Editing an antibody Fv against a PepSY domain-containing protein

The target is a PepSY domain-containing protein from Psychromonas aquimarina, possibly a single domain of it: MLNQLDTSKFDLQASINKIQKNYGSSVVELELENKKGITFYEIELLNDNELIIDVVTGEIIPIKRNYHG

The starting antibody Fv has these heavy-chain and light-chain sequences: VH: QVQLVQSGAEVKKPGASVKVSCKASGYTFTDFIISWVRQAPGQGIEWMGWINPDSGVENYAQKVQGRVTMTTDRSTSTAYMDLRSLRSDDTAVYYCARQEVVLDEDGFLWYSIDVWGQGTTVTVSS VL: DVVMTQSPLSLPVTLGQPASISCRSSQSFLYESGKPSLNWFQQRPGQSPRRLIYKISNLASGVPDRFSGSGSGTDFTLKISRVEAEDVGFYYCMQYPQYQYTFGGGTKVEIK

Computed backbone of the complex, before any changes:
């Protein structure tokens, strides 16, 4: 199903650089996951923000966290 | 305040090309995939493809693959859809639309379209 | 290839009465990256579509609570508890199987 999808433009390092710049924080954990046929990176930042990167589309998707106190 | 504003109506001859623009405002353009769909007169909605303005990854519907190119210009926050070798059955209203993706607490991804452009009428007639 | 089938194709309703629209997919996506990303859109005459429902049952911002969505697996339903004149138009379901958007064929809601 993905044979018509050109993923050659996806660049993980560029995504990491963008995340670190946009959040003002270093990546402290990066884990490749495969859940139910979808492959993505889970990203944890030093400032406790978490995100995922869809390795097929290159989408950067923040995981909402309510951190108080 | 999130908006997608499309270029104006076009009248074309068979064999020509059309390029429709979609200018985004009110959000960070590179954070969202833009989809293109079309709707022929009196017909339903047909997906044509999408482009990720950040990564440059593209995906086209098989029916139009080879005739369509989707591009973006980050400096103007504008997406483009260029359809070539036009035929009379390409007569339609063309829409751009913004993809929304959310990861829920159970680790599932949810995909939607949260904002639509106003549409661009393209008429292909001899 | 996933096919989304809506029924009925045309739904004449009396003002103030309930309406129900069905959407059925040819395949289940329960084991993809998320639950079925079933959406409903409304297209009023002469307008672009607008989102009504996402995540099967979640109302989009600004959508009246007379609209509701339900379903699982391959069978999904949009309900309008009491139809108003502004509800005239076309309704479309949509999913995102394998990174491709697939729309139902549409249901025309009109007042008798």
């Amino acid at each position: 199903m993905l044979n018509q999808l050109d993923t050659s433009k996806f660049d993980l390092q560029a995504s990491i650089n963008k995340i670190q710049k946009n959040y003002g924080s270093s990546v402290v954990e990066l884990e490749l996951e495969n859940k139910k046929g979808i492959t993505f990176y889970e990203i944890e930042l030093l400032n406790d923000n978490e995100l995922i990167i869809d390795v097929v589309t290159g989408e950067i998707i923040p995981i909402k966290r309510n951190y108080h106190g | 305040q999130v908006q997608l504003v499309q270029s104006g109506a076009e009248v074309k001859k068979p064999g020509a090309s059309v390029k429709v623009s979609c200018k985004a405002s009110g959000y960070t353009f590179t954070d969202f995939i833009i989809s293109w769909v079309r709707q022929a007169p009196g017909q339903g909605i047909e997906w044509m493809g999408w482009i990720n303005p950040d990564s440059g990854v593209e995906n086209y519907a098989q029916k139009v693959q080879g005739r369509v190119t989707m591009t973006t210009d980050r400096s103007t926050s504008t997406a483009y859809m260029d359809l070539r070798s036009l035929r009379s059955d390409d007569t339609a209203v063309y829409y751009c639309a913004r993809q929304e993706v959310v990861l829920d607490e159970d680790g599932f991804l949810w995909y939607s379209i949260d904002v639509w452009g106003q549409g661009t009428t393209v008429t292909v007639s001899s | 290839d996933v096919v989304m089938t809506q029924s009925p194709l045309s739904l004449p309703v009396t003002l103030g009465q309930p309406a129900s629209i069905s959407c059925r997919s040819s395949q289940s996506f329960l084991y993809e990256s998320g639950k079925p990303s079933l959406n409903w859109f409304q297209q009023r005459p002469g307008q672009s579509p607008r989102r009504l429902i996402y995540k099967i049952s979640n109302l989009a911002s600004g959508v009246p609570d007379r609209f509701s969505g339900s379903g699982s697996g391959t069978d999904f339903t949009l309900k309008i508890s009491r139809v108003e004149a502004e509800d005239v138009g076309f309704y479309y379901c949509m999913q995102y199987p394998q990174y491709q958007y697939t729309f139902g064929g549409g249901t025309k809601v009109e007042i008798k």

The site spans a helix carrying target K18, strands carrying I52, D54, E59 and I61, and loops carrying L5, K36 and T57. Heavy-chain CDR-H1 and CDR-H2 approach the helix and the T57 loop, CDR-H3 lies across the strands, and light-chain CDR-L3 reaches target D54. Residues are numbered sequentially along each chain, without an antibody numbering scheme.

All structures here are predicted, and the binding outcomes are computed from them, not measured. Each design makes one edit to the current lead, which is initially the starting Fv.

Design 1. With D to T at heavy-chain position 54, in CDR-H2, the binder likely ranks below the current lead. The aspartate rests against target K18 and forms a salt bridge with it. Threonine still touches that lysine and hydrogen bonds to it, but this small, neutral side chain probably adds too little to make up for the lost charge pair.

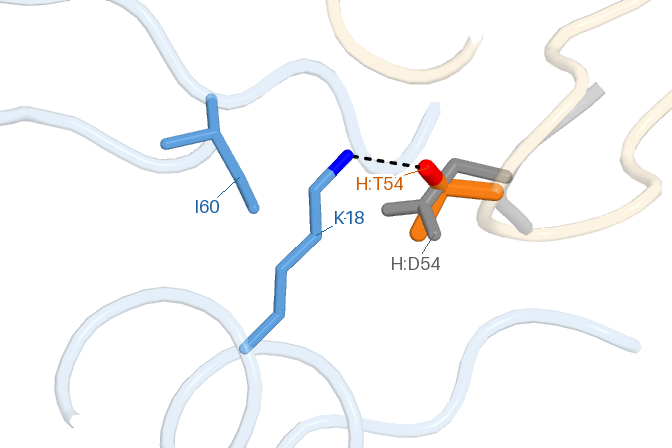
Heavy-chain D to T at position 54 near target K18 and I60, with the old side chain gray, the new one orange and target residues blue. Throughout, dashed lines are the polar contacts of just the one model drawn; only those that persist from model to model count as bonds in the text.

Design 2. The variant with Y to L at light-chain position 99, in CDR-L3, has sharply decreased predicted affinity. The tyrosine nestles among target L2, I38, D54, V56 and T57 and hydrogen bonds to D54. The leucine variant cannot be placed reliably, so its contacts are unknown. The pocket seems to suit a ring tipped with a polar group, and leucine offers neither feature.

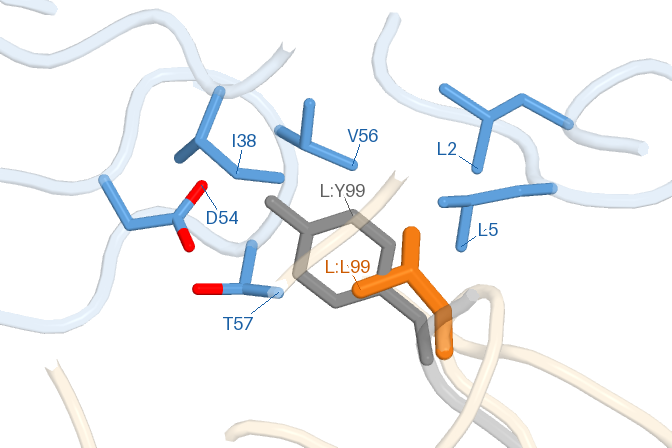
Light-chain Y to L at position 99, overlaid on the earlier design's pose, with target L2, L5, I38, D54, V56 and T57.

Design 3. For F to R at heavy-chain position 108, in CDR-H3, binding probably deteriorates. The phenylalanine lies against target K36, while the model gives no dependable placement for the arginine. A ring can rest on a lysine's hydrocarbon stem, whereas a second positive charge may be repelled.

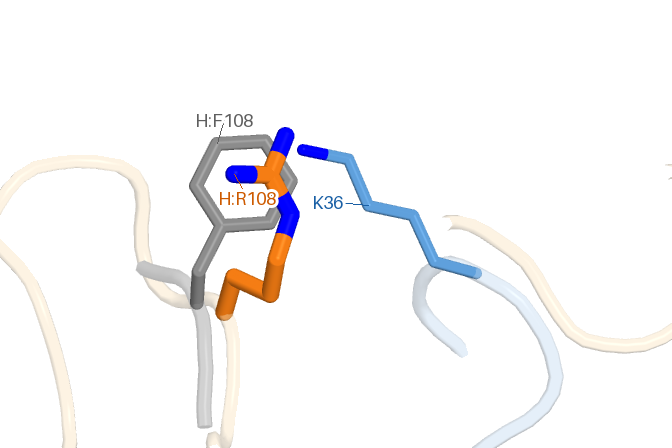
Heavy-chain F to R at position 108, with target K36.

Design 4. With E to Q at light-chain position 32, in CDR-L1, the binder is predicted to fall behind the current lead. Glutamate only grazes target K36 and I38, and glutamine grazes these and K35. Such faint contacts do not explain the result, though removing a negative charge near lysines may weaken a longer-range attraction.

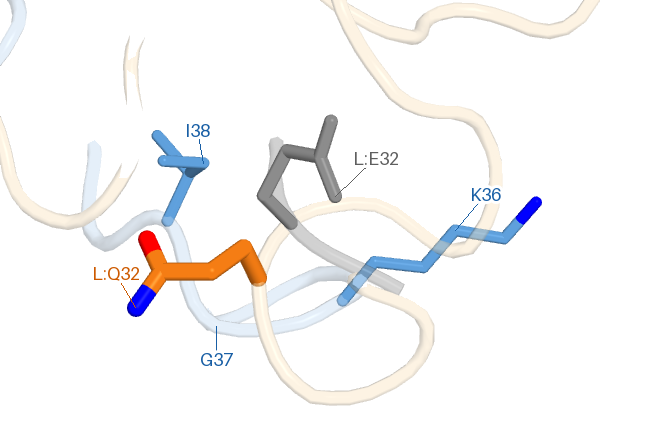
Light-chain E to Q at position 32, with target K36, G37 and I38.

Design 5. Changing W to Y at heavy-chain position 50, in CDR-H2, greatly decreases the modelled affinity. Tryptophan covers target L5 and T57, and with tyrosine the binding arrangement becomes uncertain. Being aromatic is apparently not enough here: the broader indole ring may be needed to fill the space.

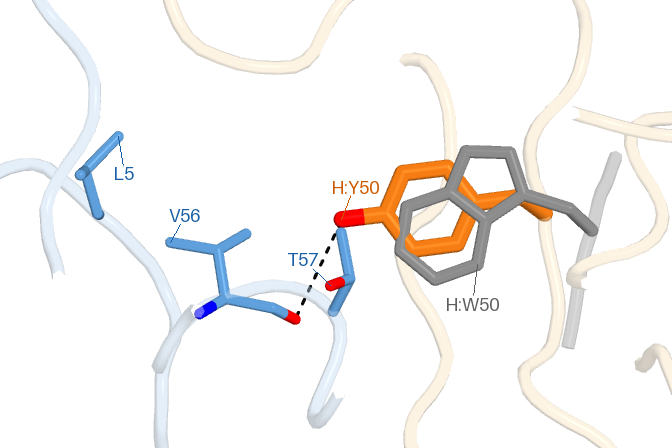
Heavy-chain W to Y at position 50, with target L5, V56 and T57.

Design 6. For Y to P at heavy-chain position 111, in CDR-H3, binding probably weakens. Tyrosine brushes target D54 and E59, while proline makes no consistent contact. Since little direct contact is lost, the cost may come from proline restricting the backbone or removing a ring that supports the loop.

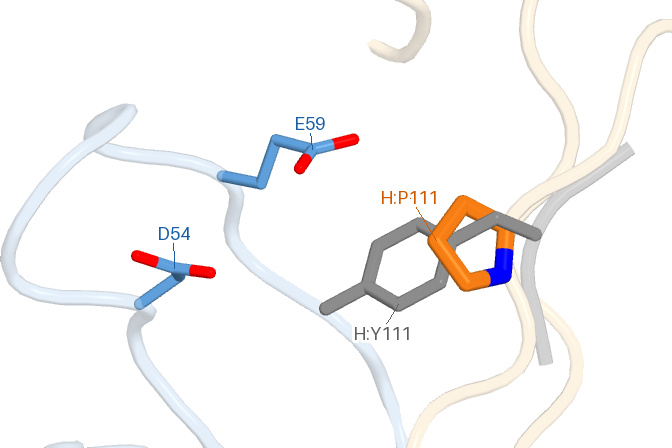
Heavy-chain Y to P at position 111, with target D54 and E59.

Design 7. With D to V at heavy-chain position 31, in CDR-H1, the binder likely ranks below the current lead. The salt bridge to target K18 gives way to a glancing contact with target I60. Heavy-chain R74 also ends up close to K18, so the lysine loses an opposite charge and gains a like one, a plausible cause of the decline.

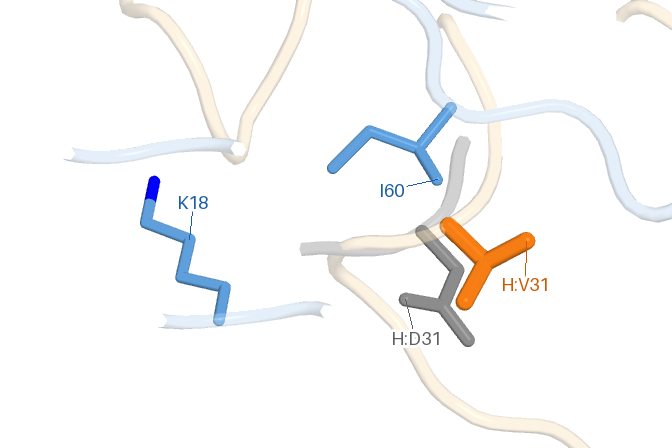
Heavy-chain D to V at position 31, with target K18 and I60.

Design 8. The variant with L to V at heavy-chain position 109, in CDR-H3, roughly maintains its predicted affinity. Leucine sits against target I52, whereas the shorter valine only skims I52 and I61. This hydrophobic patch seems to tolerate a smaller nonpolar side chain. With no clear gain, the current lead keeps leucine.

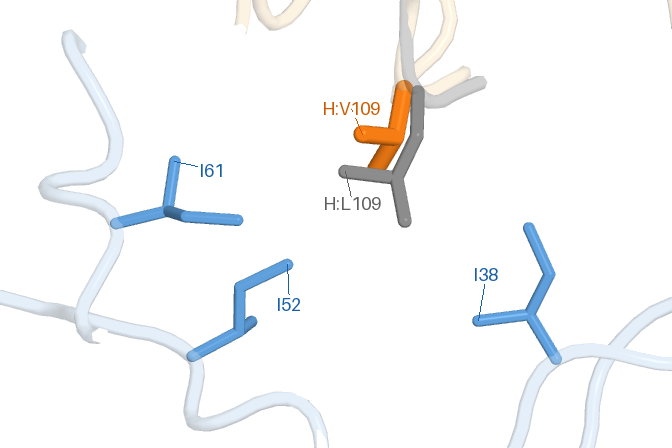
Heavy-chain L to V at position 109, with target I38, I52 and I61.

Design 9. For G to P at heavy-chain position 107, in CDR-H3, binding probably improves. Glycine has no lasting target contact and proline just reaches target K35, but nearby heavy-chain L103 now settles against target I61. Proline may help by stiffening the loop in a shape that fits the strands. This design becomes the current lead.

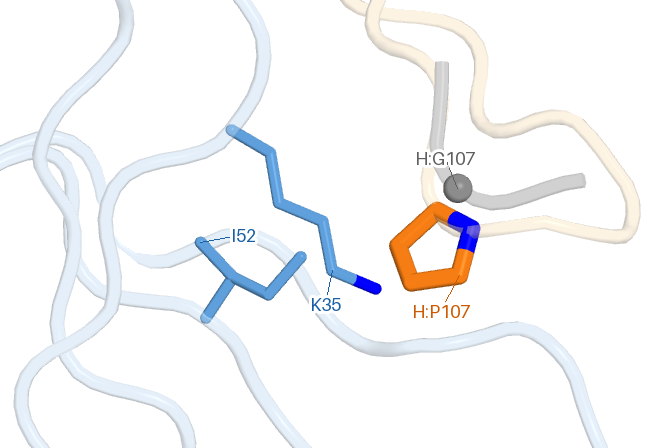
Heavy-chain G to P at position 107, with target K35 and I52.

Design 10. With N to R at heavy-chain position 52, in CDR-H2, the binder likely ranks far below the current lead. Asparagine hydrogen bonds to the backbone of target T57. Arginine instead bonds to the backbone of target G58, leans on G58 and E59, and brings its positive charge near K18. Heavy-chain V57 gains contact with target K9, but heavy-chain S55 loses its bond to the T57 backbone and heavy-chain L103 leaves target I61. Bulk and repulsion together probably upset a closely fitted set of hydrogen bonds.

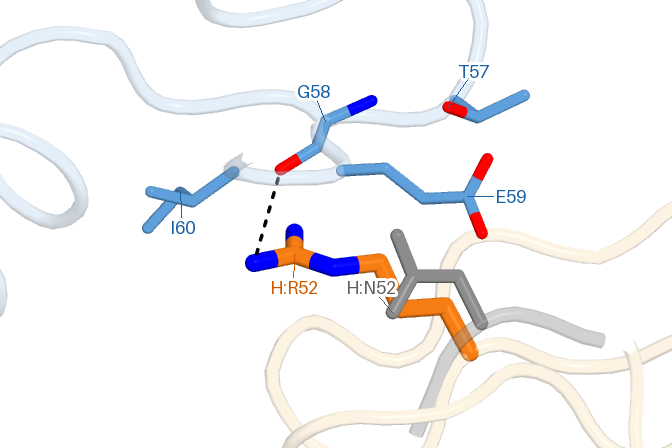
Heavy-chain N to R at position 52, with target T57, G58, E59 and I60.

Design 11. Changing D to W at heavy-chain position 54 increases the predicted affinity. The salt bridge to target K18 is gone, but tryptophan spreads over A14, S15 and K18 on the target helix and hydrogen bonds to S15. The backbone of heavy-chain T30 gains a bond to K18, heavy-chain F108 meets target K35, and heavy-chain L103 shifts from target I61 toward I52. Comparison with threonine suggests that the charge is expendable when its replacement covers enough of the helix. This design, which retains heavy-chain P107, becomes the current lead.

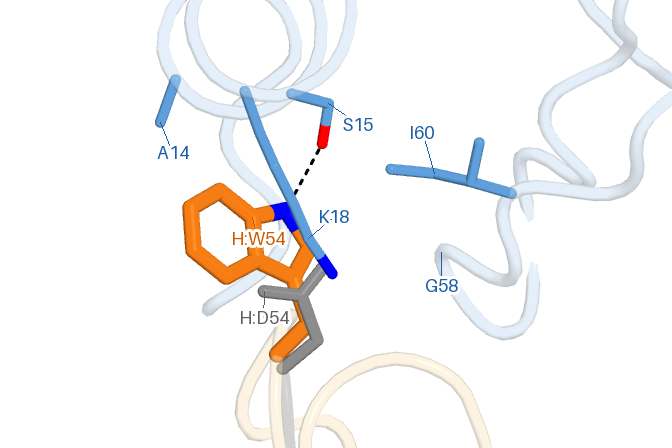
Heavy-chain D to W at position 54, with target A14, S15, K18, G58 and I60.

Design 12. For D to Y at heavy-chain position 31, binding probably deteriorates severely. Tyrosine trades the salt bridge with target K18 for a hydrogen bond to target N22 and contact with I60. Heavy-chain N52 gains a bond to the target G58 backbone, but the heavy-chain T30 backbone bond to K18 and the heavy-chain F108 contact with target K35 disappear. Valine also fares poorly here, so the acid itself seems to matter, perhaps more now that heavy-chain position 54 is neutral.

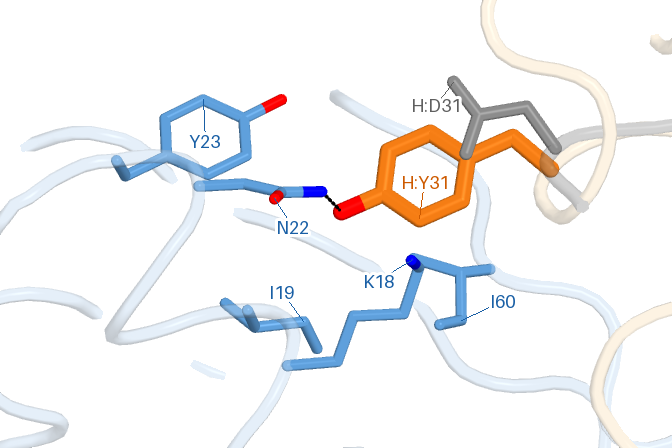
Heavy-chain D to Y at position 31, with target K18, I19, N22, Y23 and I60.

Design 13. With V to N at heavy-chain position 57, in CDR-H2, the binder likely ranks alongside the current lead. Asparagine preserves valine's contact with target T57, adds T7, and hydrogen bonds to the backbones of target F10 and V56. Heavy-chain Q65 meets target Q4, and heavy-chain E58 forms a backbone-to-backbone bond with target D6, which also brings their negative charges together. That repulsion and the cost of stripping water from polar groups may cancel the gains. Valine stays.

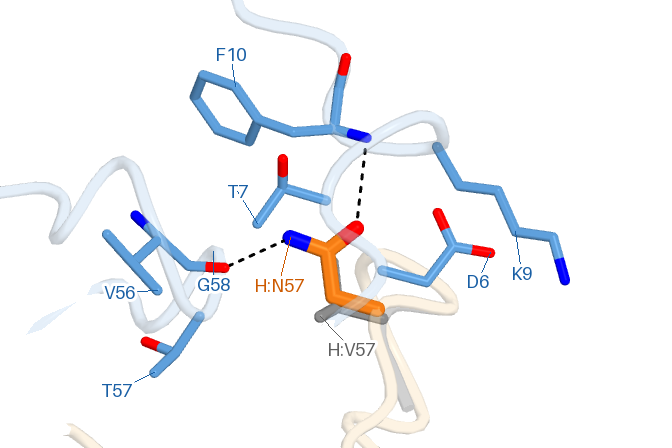
Heavy-chain V to N at position 57, with target D6, T7, K9, F10, V56, T57 and G58.

Design 14. The variant with Q to I at heavy-chain position 99, in CDR-H3, has decreased predicted affinity. Glutamine hydrogen bonds to target E59, while isoleucine makes no persistent contact. The likely cost is leaving that carboxylate without this hydrogen-bond donor.

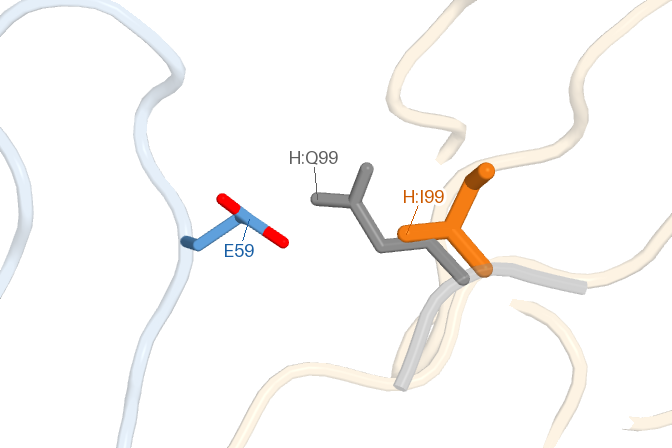
Heavy-chain Q to I at position 99, with target E59.

Design 15. For L to Y at heavy-chain position 103, in CDR-H3, binding probably improves. Leucine touches target I52 and I63, and tyrosine rests on I63 alone. Heavy-chain F108 gains contact with target K36, while heavy-chain I33 loses target T57 and heavy-chain L109 loses target I38. These contacts do not clearly explain the gain, although the larger ring may seat the loop better. This design becomes the current lead.

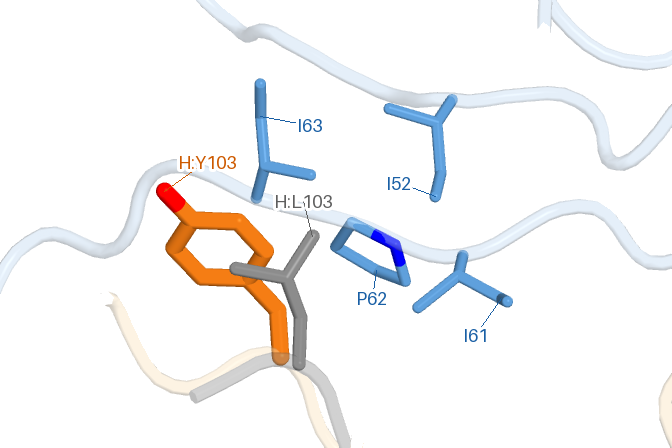
Heavy-chain L to Y at position 103, with target I52, I61, P62 and I63.

The best design overall carries the heavy-chain edits G to P at position 107, D to W at position 54 and L to Y at position 103. It is predicted to bind far better than the starting Fv, with a confidently modelled interface.

Its sequences are: VH: QVQLVQSGAEVKKPGASVKVSCKASGYTFTDFIISWVRQAPGQGIEWMGWINPWSGVENYAQKVQGRVTMTTDRSTSTAYMDLRSLRSDDTAVYYCARQEVVYDEDPFLWYSIDVWGQGTTVTVSS VL: DVVMTQSPLSLPVTLGQPASISCRSSQSFLYESGKPSLNWFQQRPGQSPRRLIYKISNLASGVPDRFSGSGSGTDFTLKISRVEAEDVGFYYCMQYPQYQYTFGGGTKVEIK

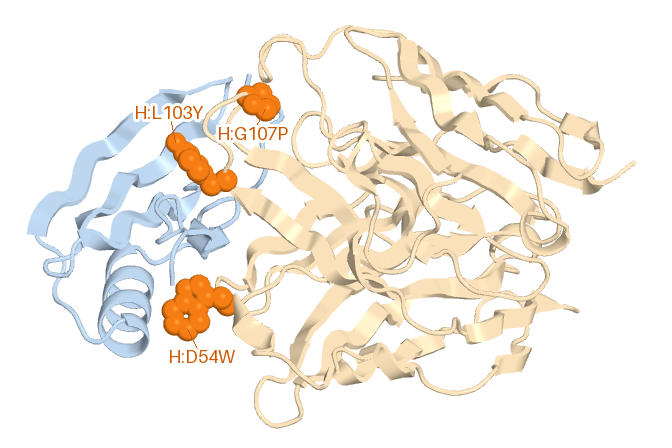
The whole final complex, with the target pale blue, the binder pale orange and the side chains that differ from the start as orange spheres.

Around the target helix, the predictions favor an acid at heavy-chain position 31 to pair with K18, and a broad ring at heavy-chain position 54 to cover A14, S15 and K18. Around target T57, they favor a compact hydrogen-bonding residue at heavy-chain position 52, tryptophan at heavy-chain position 50, and tyrosine at light-chain position 99, whose hydroxyl reaches target D54.

Across the strands, they favor a hydrogen-bond donor at heavy-chain position 99 for target E59, and rings at heavy-chain position 103 beside target I63 and position 108 beside target K35, K36, I38, F40 and I52. Proline suits heavy-chain position 107 but not 111, and light-chain position 32 does better with its acid. Heavy-chain positions 57 and 109 tolerate the substitutions tried. The predictions argue against placing arginine near target K18 or K36, shrinking the aromatic anchors beside target T57, or giving up the heavy-chain D31 salt bridge.